# Substitutions in a minibinder against a Leptospira MqsA family antitoxin

The target is a type II toxin-antitoxin system MqsA family antitoxin from Leptospira.

Target sequence: MKEKVWKDCPSCGSRDSMQYKKKQKFTAKVHGSDETVNVTDLDGYFCSVCGEGIYTRQSQAKINEEVARVKAIIASKEVTVSEVIKVEELTGLLKTTRQNIHSMMKTGKLPYVIVSGEMKPYRATLTKARELVKKSKVRSLISH

Starting binder sequence: EKVELIFYIPVDGKKKKVEFEADDDLDDDAYDRSMELYEELAEAVRENPDLRKASRRLFRKLRRQVQQ

Here is the predicted structure of the unmutated complex.
């Protein structure tokens, strides 16, 4: 789909300072951990004055997926097998498919753990899903 | 849960409160919403350079929410 073209920097306000760049990198430390996120081959608009950047939709999705994966690795060190739940607990709660639950985990909308190389939902996944259900109900009531 | 992001801008010697509501959901709508908020921010800072420090803080906060 059509991507927004950036000219002026939303961070520092410099006019016509946003430059499209390819093959950029994203590096971040996960809060409360020594683990880092490293993503390469990213495209976006970057300010020539202050250096702040806005990634394309596709590149931001790559970042979000890797952040979710690193958080899952961290969680896997702390979570016991007894905390793993069945996907069916989520499909019923969120009124959606198994495929969509896996997509939500992959993209960072629901936390997960890694068990034998596979994404698995766990206790925190269910907690987040309940929060999403409550948020949806509140929005429906407000939108009168 | 919605996150409110608040900053103040000077208007005729008074501080006016500006609120942005940010969605903590990470779907395609969240990305489009963030792009709209970034554009509003760029316009605000362009029109009033005194907002630059507050704008930088808000931009980083919005970007972090997109990236988690």
């Amino acid at each position: 789909m059509k991507e927004k073209v950036w000219k002026d920097c939303p961070s520092c306000g410099s006019r016509d300072s946003m430059q499209y760049k390819k093959k950029q990198k994203f590096t971040a430390k996960v809060h409360g951990s020594d683990e880092t996120v490293n993503v390469t081959d990213l495209d976006g608009y970057f300010c020539s004055v202050c250096g702040e950047g806005i990634y394309t939709r596709q590149s931001q999705a790559k970042i979000n997926e890797e952040v979710a994966r690193v958080k899952a690795i961290i969680a896997s060190k702390e979570v016991t097998v007894s905390e793993v739940i069945k996907v069916e607990e989520l499909t019923g709660l969120l009124k959606t498919t198994r495929q969509n639950i896996h997509s939500m985990m992959k993209t960072g909308k629901l936390p997960y753990v890694i068990v034998s190389g596979e994404m698995k939902p766990y206790r925190a996944t269910l907690t987040k899903a309940r929060e999403l259900v409550k948020k949806s109900k509140v929005r429906s009531l407000i939108s009168h | 849960e919605k996150v409110e992001l608040i900053f103040y801008i000077p208007v005729d010697g008074k501080k006016k409160k500006v609120e942005f509501e940010a969605d903590d959901d990470l779907d395609d709508d969240a990305y489009d919403r963030s792009m709209e908020l970034y554009e509003e921010l760029a316009e605000a800072v362009r029109e009033n350079p005194d907002l630059r420090k507050a704008s930088r803080r808000l931009f980083r906060k919005l970007r972090r929410q997109v990236q988690q």

All structures and changes in binding described here are computed predictions, unconfirmed by measurement.

Candidate 1. The starting binder receives p.Glu39Lys and p.Ser55Ile. Its Glu39, in helix 1, forms a salt bridge with target Lys4, while Ser55, in helix 2, hydrogen-bonds to the backbone of target Pro10. The variant is predicted to be a worse binder than the starting design, which remains the running best. It cannot be placed reliably on the target. Repulsion between the lysines is plausible, though isoleucine's bulk may contribute.

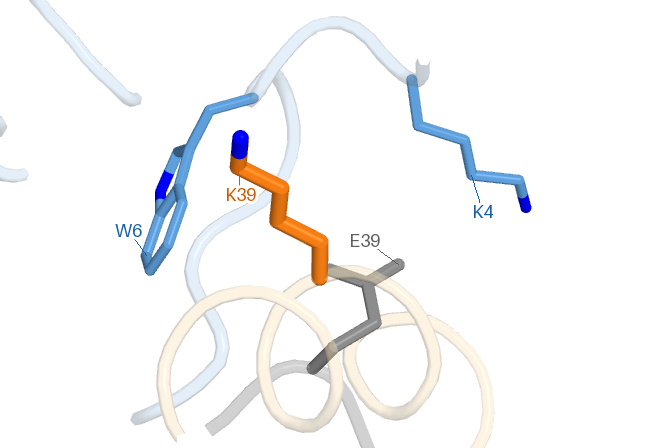
Close-up of p.Glu39Lys, with the old side chain gray, the new one orange, and target Lys4 and Trp6 blue. Here and below, any dashes link polar atoms that lie close in one sampled model; the text goes by what most predictions agree on, which may be fewer bonds.

Candidate 2. The substitutions are p.Glu1Gly and p.Ala42Leu. Binder Glu1, in strand 1, grazes target Lys135, and Ala42, in helix 1, rests against target Pro10. Predicted affinity stands far above that of the running best, so both are carried forward. Leu42 reaches target Asp8 as well as Pro10, and helix 2 gains hydrogen bonds to the target backbone at Ser11 and Cys50. Gly1 makes little contact, so fuller packing by leucine is the likelier explanation, although neither change is tested alone.

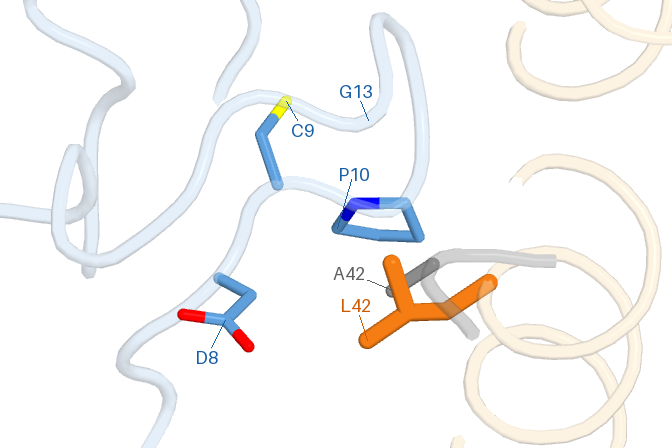
Binder p.Ala42Leu with target Asp8, Cys9, Pro10 and Gly13.

Candidate 3. Helix 1 receives p.Met35Val and p.Tyr38Gln. Both original residues lie against target Trp6 and Ile54, and the tyrosine also covers Pro10. In this model, the pair appears to leave the binder far worse at binding the target, and it is dropped. The binder shifts, with Val35 meeting target Lys4 instead. Gln38 keeps tyrosine's partners, but a polar amide probably suits that hydrophobic patch less well.

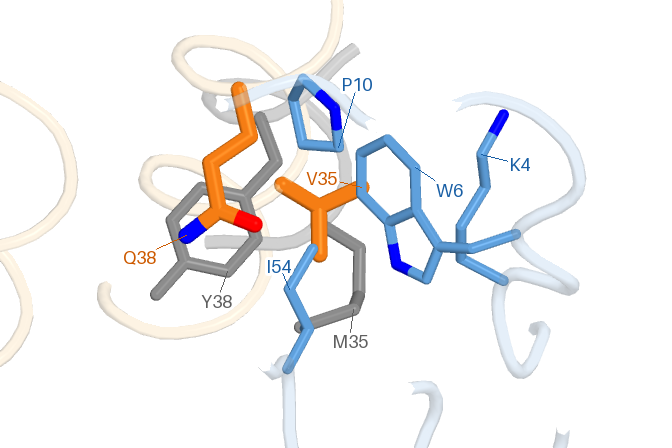
Binder p.Tyr38Gln and p.Met35Val with target Lys4, Trp6, Pro10 and Ile54.

Candidate 4. Here p.Leu5Phe changes a strand 1 residue with no lasting target contact, and p.Tyr38Ile replaces the tyrosine over target Trp6, Pro10 and Ile54. The variant is predicted to be a worse binder than the running best and is discarded. The pose moves, Ile38 misses target Ile54, and Phe5 only brushes target Arg139. Hydrophobicity alone seems insufficient at binder position 38.

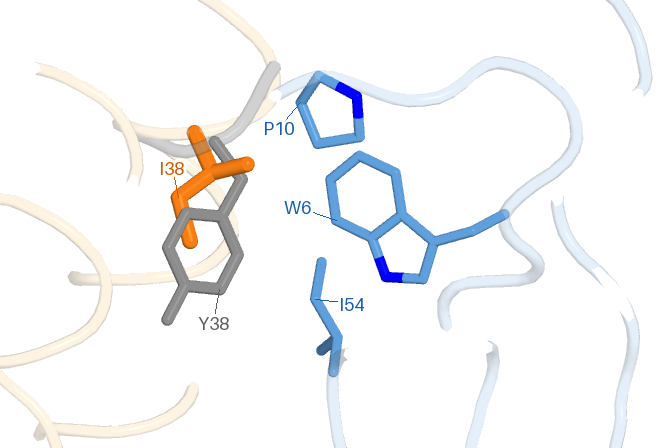
Binder p.Tyr38Ile with target Trp6, Pro10 and Ile54.

Candidate 5. This candidate combines p.Val3Asp, p.Arg52Tyr and p.Arg60Tyr. Binder Val3, in strand 1, touches target Arg139; in helix 2, Arg52 hydrogen-bonds to the backbone of target Cys12 and Arg60 pairs with target Glu52. Computed affinity stands far below that of the running best, so none is kept. No dependable binding pose emerges. Losing the arginines' polar interactions could be responsible, but the effects cannot be separated.

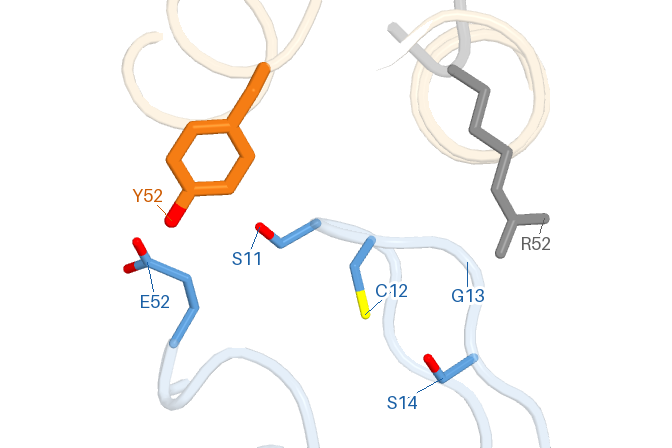
Binder p.Arg52Tyr, laid onto the earlier design's pose, with target Ser11, Cys12, Gly13, Ser14 and Glu52.

Candidate 6. The helices receive p.Met35Val, p.Ser55Gly and p.Gln67Phe. Binder Met35 contacts target Trp6 and Ile54, Ser55 bonds to the backbone of target Ser11, and Gln67 touches target Phe26. In this model, the set appears to leave the binder better at binding the target, and it becomes the running best. Val35 sits against target Lys4 and Trp6, Gly55 skims target Ser11, and Phe67 meets target Gln60. Binder Tyr31 also moves its backbone hydrogen bonding from target Tyr55 and Arg57 to Lys4. This repacking may explain the gain. The same valine appears in candidate 3, a reminder that a grouped result does not judge each member.

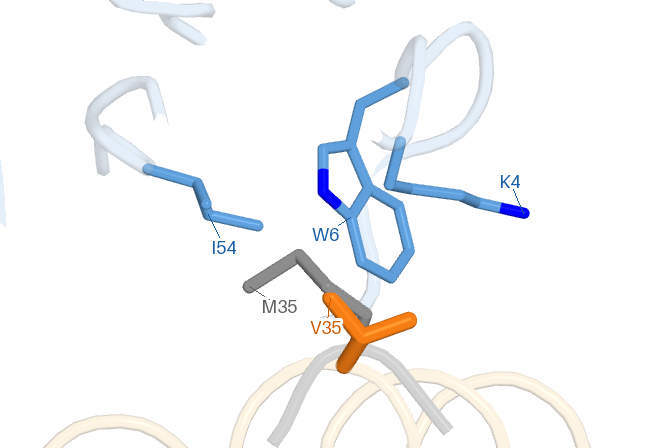
Binder p.Met35Val with target Lys4, Trp6 and Ile54.

Candidate 7. The substitutions are p.Pro10Glu, p.Val45Leu and p.Arg56Lys. The binder's own Pro10 has no lasting contact, and its Val45 grazes target Pro10 and Gly13. Arg56, in helix 2, shares a backbone hydrogen bond with target Ser11 and a salt bridge with target Glu52. The variant is predicted to be a better binder than the running best and replaces it. Lys56 keeps those bonds and adds one to the backbone of target Cys50, Leu45 reaches target Cys12, and Glu10 remains unengaged. A closer fit to the target's cysteine-bearing loops is the likely benefit.

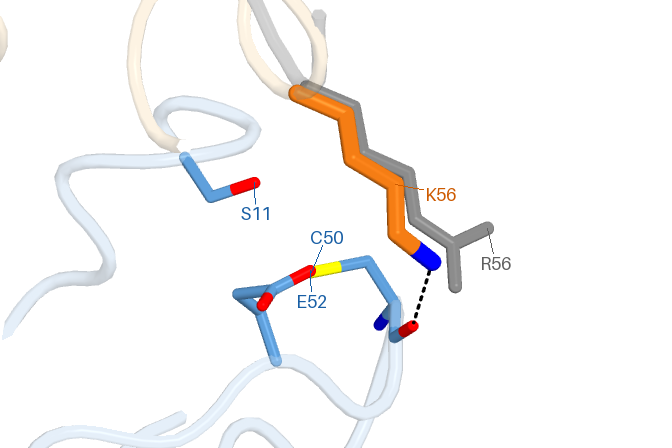
Binder p.Arg56Lys with target Ser11, Cys50 and Glu52.

Candidate 8. This candidate carries p.Phe20Leu, p.Tyr38Gln and p.Glu47Ser. Of these binder residues, only Tyr38 steadily touches the target, at Trp6, Pro10 and Ile54. Predicted affinity stands below that of the running best, which is retained. Gln38 loses target Ile54, and binder Leu41 leaves target Pro10. Poorer coverage of this patch is a reasonable inference, though replacing Phe20 in strand 2 could also affect the binder's fold.

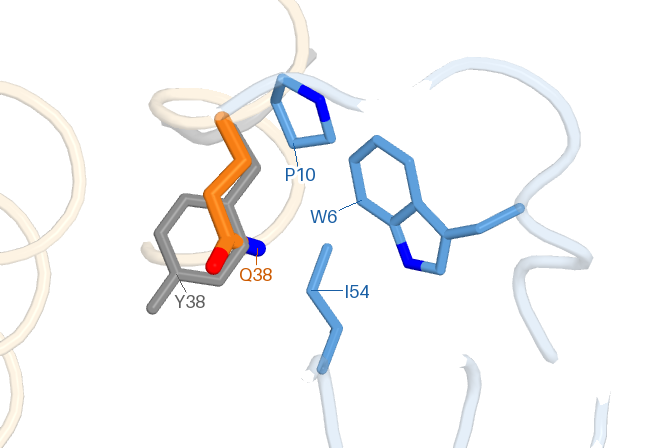
Binder p.Tyr38Gln with target Trp6, Pro10 and Ile54.

Candidate 9. The helices receive p.Val35Tyr, p.Arg60His and p.Phe67Asp. Binder Val35 lies against target Lys4 and Trp6, Arg60 pairs with target Glu52, and Phe67 rests on target Gln60. In this model, the set appears to leave the binder far worse at binding the target, and it is rejected. Its placement becomes uncertain. Tyrosine may crowd the valine's site, mostly neutral histidine may forfeit the salt bridge, and aspartate offers little packing surface.

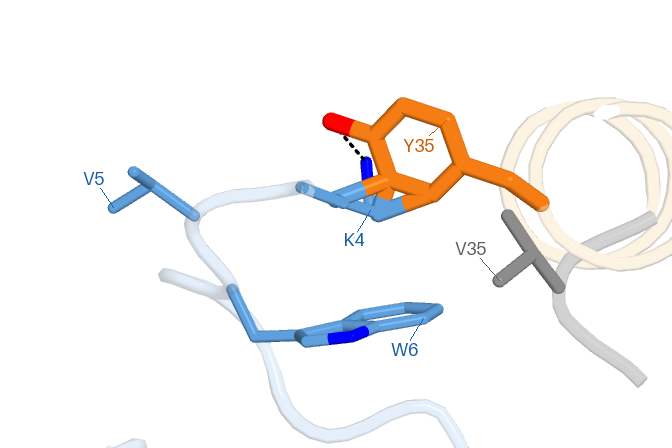
Binder p.Val35Tyr with target Lys4, Val5 and Trp6.

Candidate 10. Here p.Asp12Asn, in a loop without steady target contact, accompanies p.Tyr38Gln, over target Trp6, Pro10 and Ile54. The variant is predicted to be a worse binder than the running best and is set aside. The pose shifts, Gln38 again misses target Ile54, and binder Arg63 loses its salt bridge to target Glu52. With such a mild companion substitution, suspicion falls mainly on losing the tyrosine.

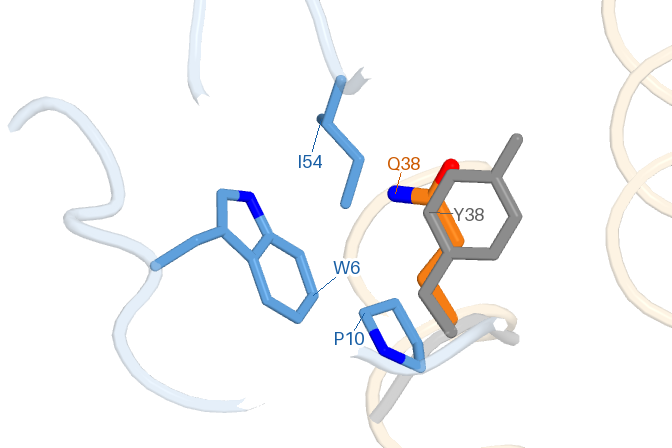
Binder p.Tyr38Gln beside target Trp6, Pro10 and Ile54.

Candidate 11. The substitutions are p.Asp25Gly, p.Asp28Asn and p.Lys56Leu. The binder's loop aspartates lightly touch target Arg139 and Lys109, respectively, while Lys56 bonds with target Ser11, Cys50 and Glu52. Modelled affinity stands far below that of the running best, so nothing is carried forward. In a shifted pose, Asn28 meets target Ala61, while Leu56 merely brushes target Ser11. Leucine cannot reproduce lysine's charge or side-chain hydrogen bonding, which probably contributes.

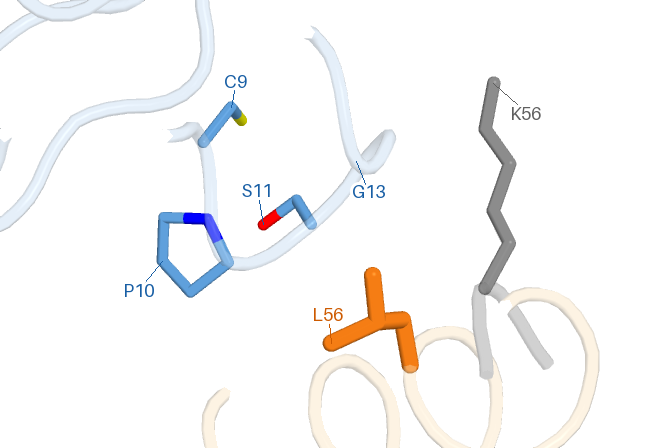
Binder p.Lys56Leu, with the old binder laid onto the new pose, beside target Cys9, Pro10, Ser11 and Gly13.

Candidate 12. Strand 2 receives p.Asp24Val and helix 1 receives p.Glu40Gln. Neither original residue has a steady target partner in the running best. In this model, the pair appears to leave the binder better at binding the target, and both are carried forward. The new residues make no steady contact either. Both remove negative charge, but the contacts do not explain the gain.

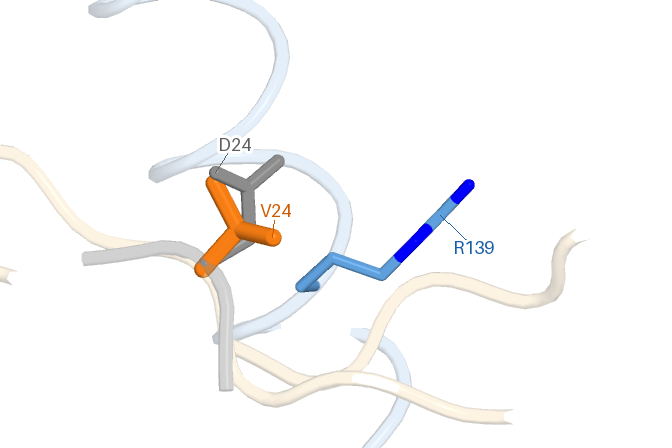
Binder p.Asp24Val with target Arg139.

Candidate 13. This candidate combines p.Asp29Glu and p.Tyr38Phe. Binder Asp29, in the loop before helix 1, pairs with target Arg57, and Tyr38 covers target Trp6, Pro10 and Ile54. The variant is predicted to be a far worse binder than the running best and is dropped. Phe38 keeps tyrosine's partners, but Glu29 loses the salt bridge, and the binder shifts, pulling its Leu26 off target Leu94, Lys109 and Leu132. Aspartate's length, tyrosine's hydroxyl or both may matter, conservative as these substitutions look.

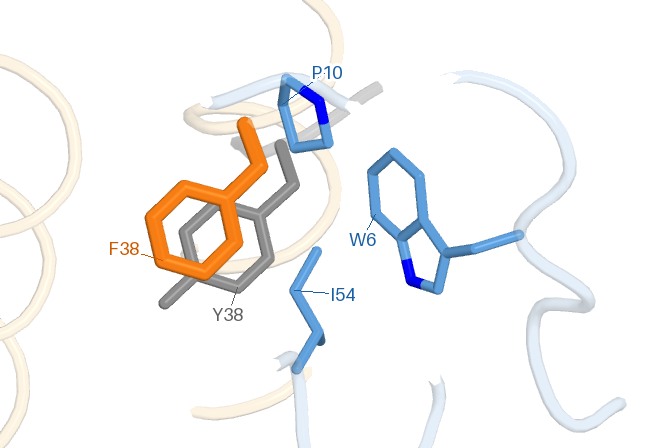
Binder p.Tyr38Phe with target Trp6, Pro10 and Ile54.

Candidate 14. The helices receive p.Leu41Arg, p.Leu42Glu and p.Arg52Phe. Both binder leucines lie against target Pro10, Leu42 also touches target Asp8, and Arg52 grazes target Cys12. Predicted affinity stands far below that of the running best, which stays in place. The model finds no reliable arrangement for the complex. Charged groups probably fit poorly around the nonpolar proline, and Glu42 may repel target Asp8.

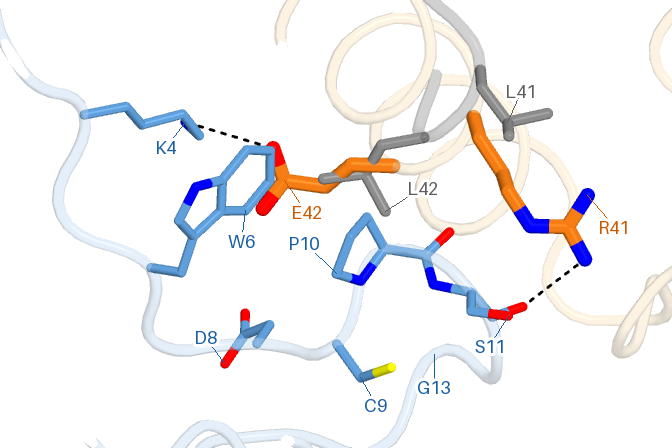
Binder p.Leu42Glu and p.Leu41Arg with target residues including Trp6, Asp8 and Pro10.

Candidate 15. The substitutions are p.Asp29Glu, p.Leu42Trp and p.Arg60Glu. Binder Asp29 and Arg60 pair with target Arg57 and Glu52, respectively, and Leu42 contacts target Asp8 and Pro10. In this model, the set appears to leave the binder worse at binding the target, and it is discarded. Trp42 spreads further, onto target Gly13, Ser14 and Arg15, but the salt bridges at positions 29 and 60 disappear and binder Leu26 loses its partners as the pose shifts. Any benefit from broader packing seems outweighed.

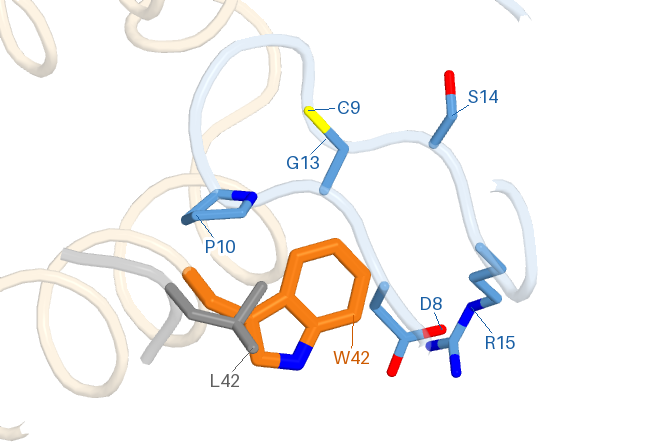
Binder p.Leu42Trp with target Asp8, Cys9, Pro10, Gly13, Ser14 and Arg15.

Candidate 16. Here p.Arg46Lys accompanies p.Lys56Ala. Binder Arg46, in helix 1, pairs with target Asp8 near the like-charged target Arg15, while Lys56 bonds with target Ser11, Cys50 and Glu52. The variant is predicted to be a far worse binder than the running best and is rejected. Lys46 preserves its salt bridge, but Ala56 makes only glancing contact, and the pose moves. Together with candidate 11, this suggests that binder position 56 needs a long, positive side chain.

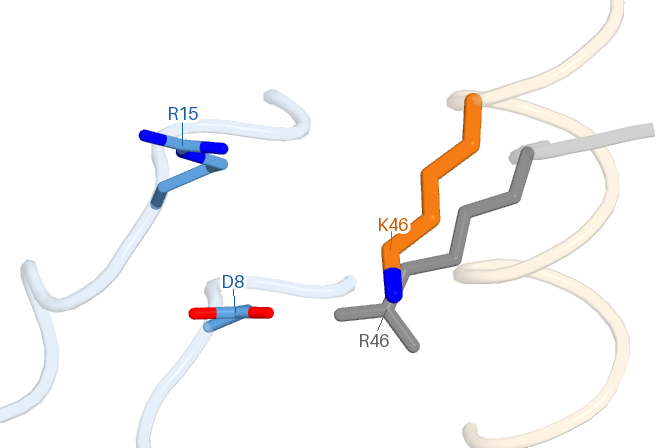
Binder p.Arg46Lys with target Asp8 and Arg15.

Candidate 17. This candidate carries p.Asp27Trp and p.Val35Glu. The binder's loop residue Asp27 skims target Lys109, and Val35 rests against target Lys4 and Trp6. Computed affinity stands below that of the running best, so neither is kept. The new residues keep the same partners, but binder Tyr31 trades hydrogen bonds with target Glu3 and Lys4 for others with Tyr55 and Arg57. Glu35 forms no salt bridge to target Lys4, so it may bury charge without compensation.

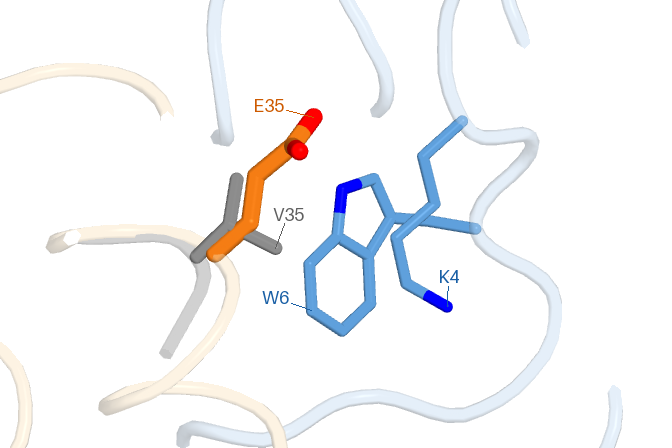
Binder p.Val35Glu with target Lys4 and Trp6.

Candidate 18. The substitutions are p.Leu26Met, p.Asp27Glu and p.Leu41Phe. Binder Leu26 nestles against target Leu94 and Leu132, and its backbone bonds to target Lys109, which Asp27 grazes. Binder Leu41 contacts target Pro10. In this model, the set appears to leave the binder far worse at binding the target, and it is dropped. Met26 and Glu27 have no lasting contacts, and Phe41 hardly reaches the proline. Release of the loop may explain much of the loss.

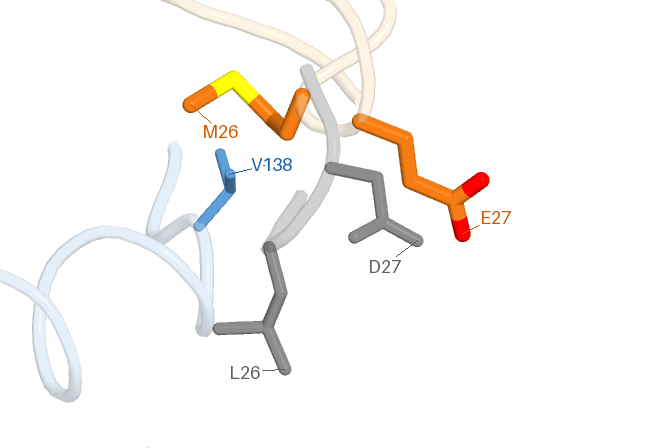
Binder p.Leu26Met and p.Asp27Glu, with the old binder laid onto the new pose, beside target Val138.

The overall best is candidate 12, predicted to bind far better than the starting design, with a confidently modelled interface. It carries p.Glu1Gly, p.Pro10Glu, p.Asp24Val, p.Met35Val, p.Glu40Gln, p.Ala42Leu, p.Val45Leu, p.Ser55Gly, p.Arg56Lys and p.Gln67Phe.

Final binder sequence: GKVELIFYIEVDGKKKKVEFEADVDLDDDAYDRSVELYEQLLEALRENPDLRKAGKRLFRKLRRQVFQ

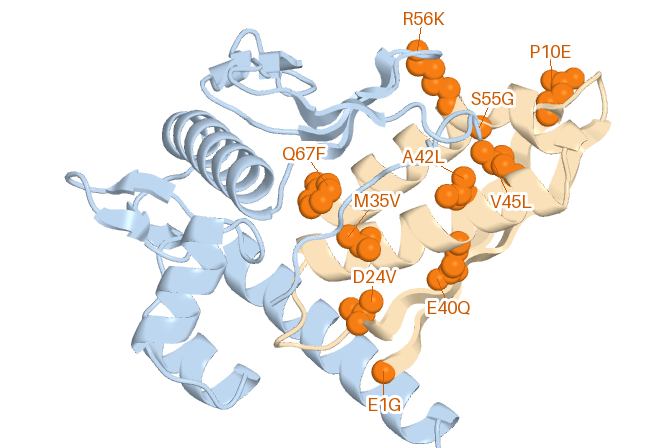
The whole final complex, with the target pale blue, the binder pale orange, and side chains that differ from the start as orange spheres.

The predictions favor a binder that covers target Trp6, Pro10 and Ile54 with well-fitted, largely nonpolar side chains. On the binder, that means tyrosine at 38, leucines at 41 and 42, compact valine at 35, and the Phe59 that no candidate varies. Leu45 extends this surface to target Cys12, while Leu26 holds a separate patch at target Leu94 and Leu132.

Around that core, the predictions favor complementary charges. Binder Lys56, Arg60 and Arg63 face target Glu52; binder Asp29 and Asp32 face target Arg57; and binder Glu39 and Arg46 pair with target Lys4 and Asp8, respectively.

They disfavor designs that replace binder Tyr38, put charge at 35, 41 or 42, remove the positive charge at 56 or 60, reverse the charge at 39, or alter Leu26 or Asp29 even conservatively. Because every candidate combines substitutions, these preferences remain inferences, best supported where a pattern recurs, as at binder positions 38, 56 and 60.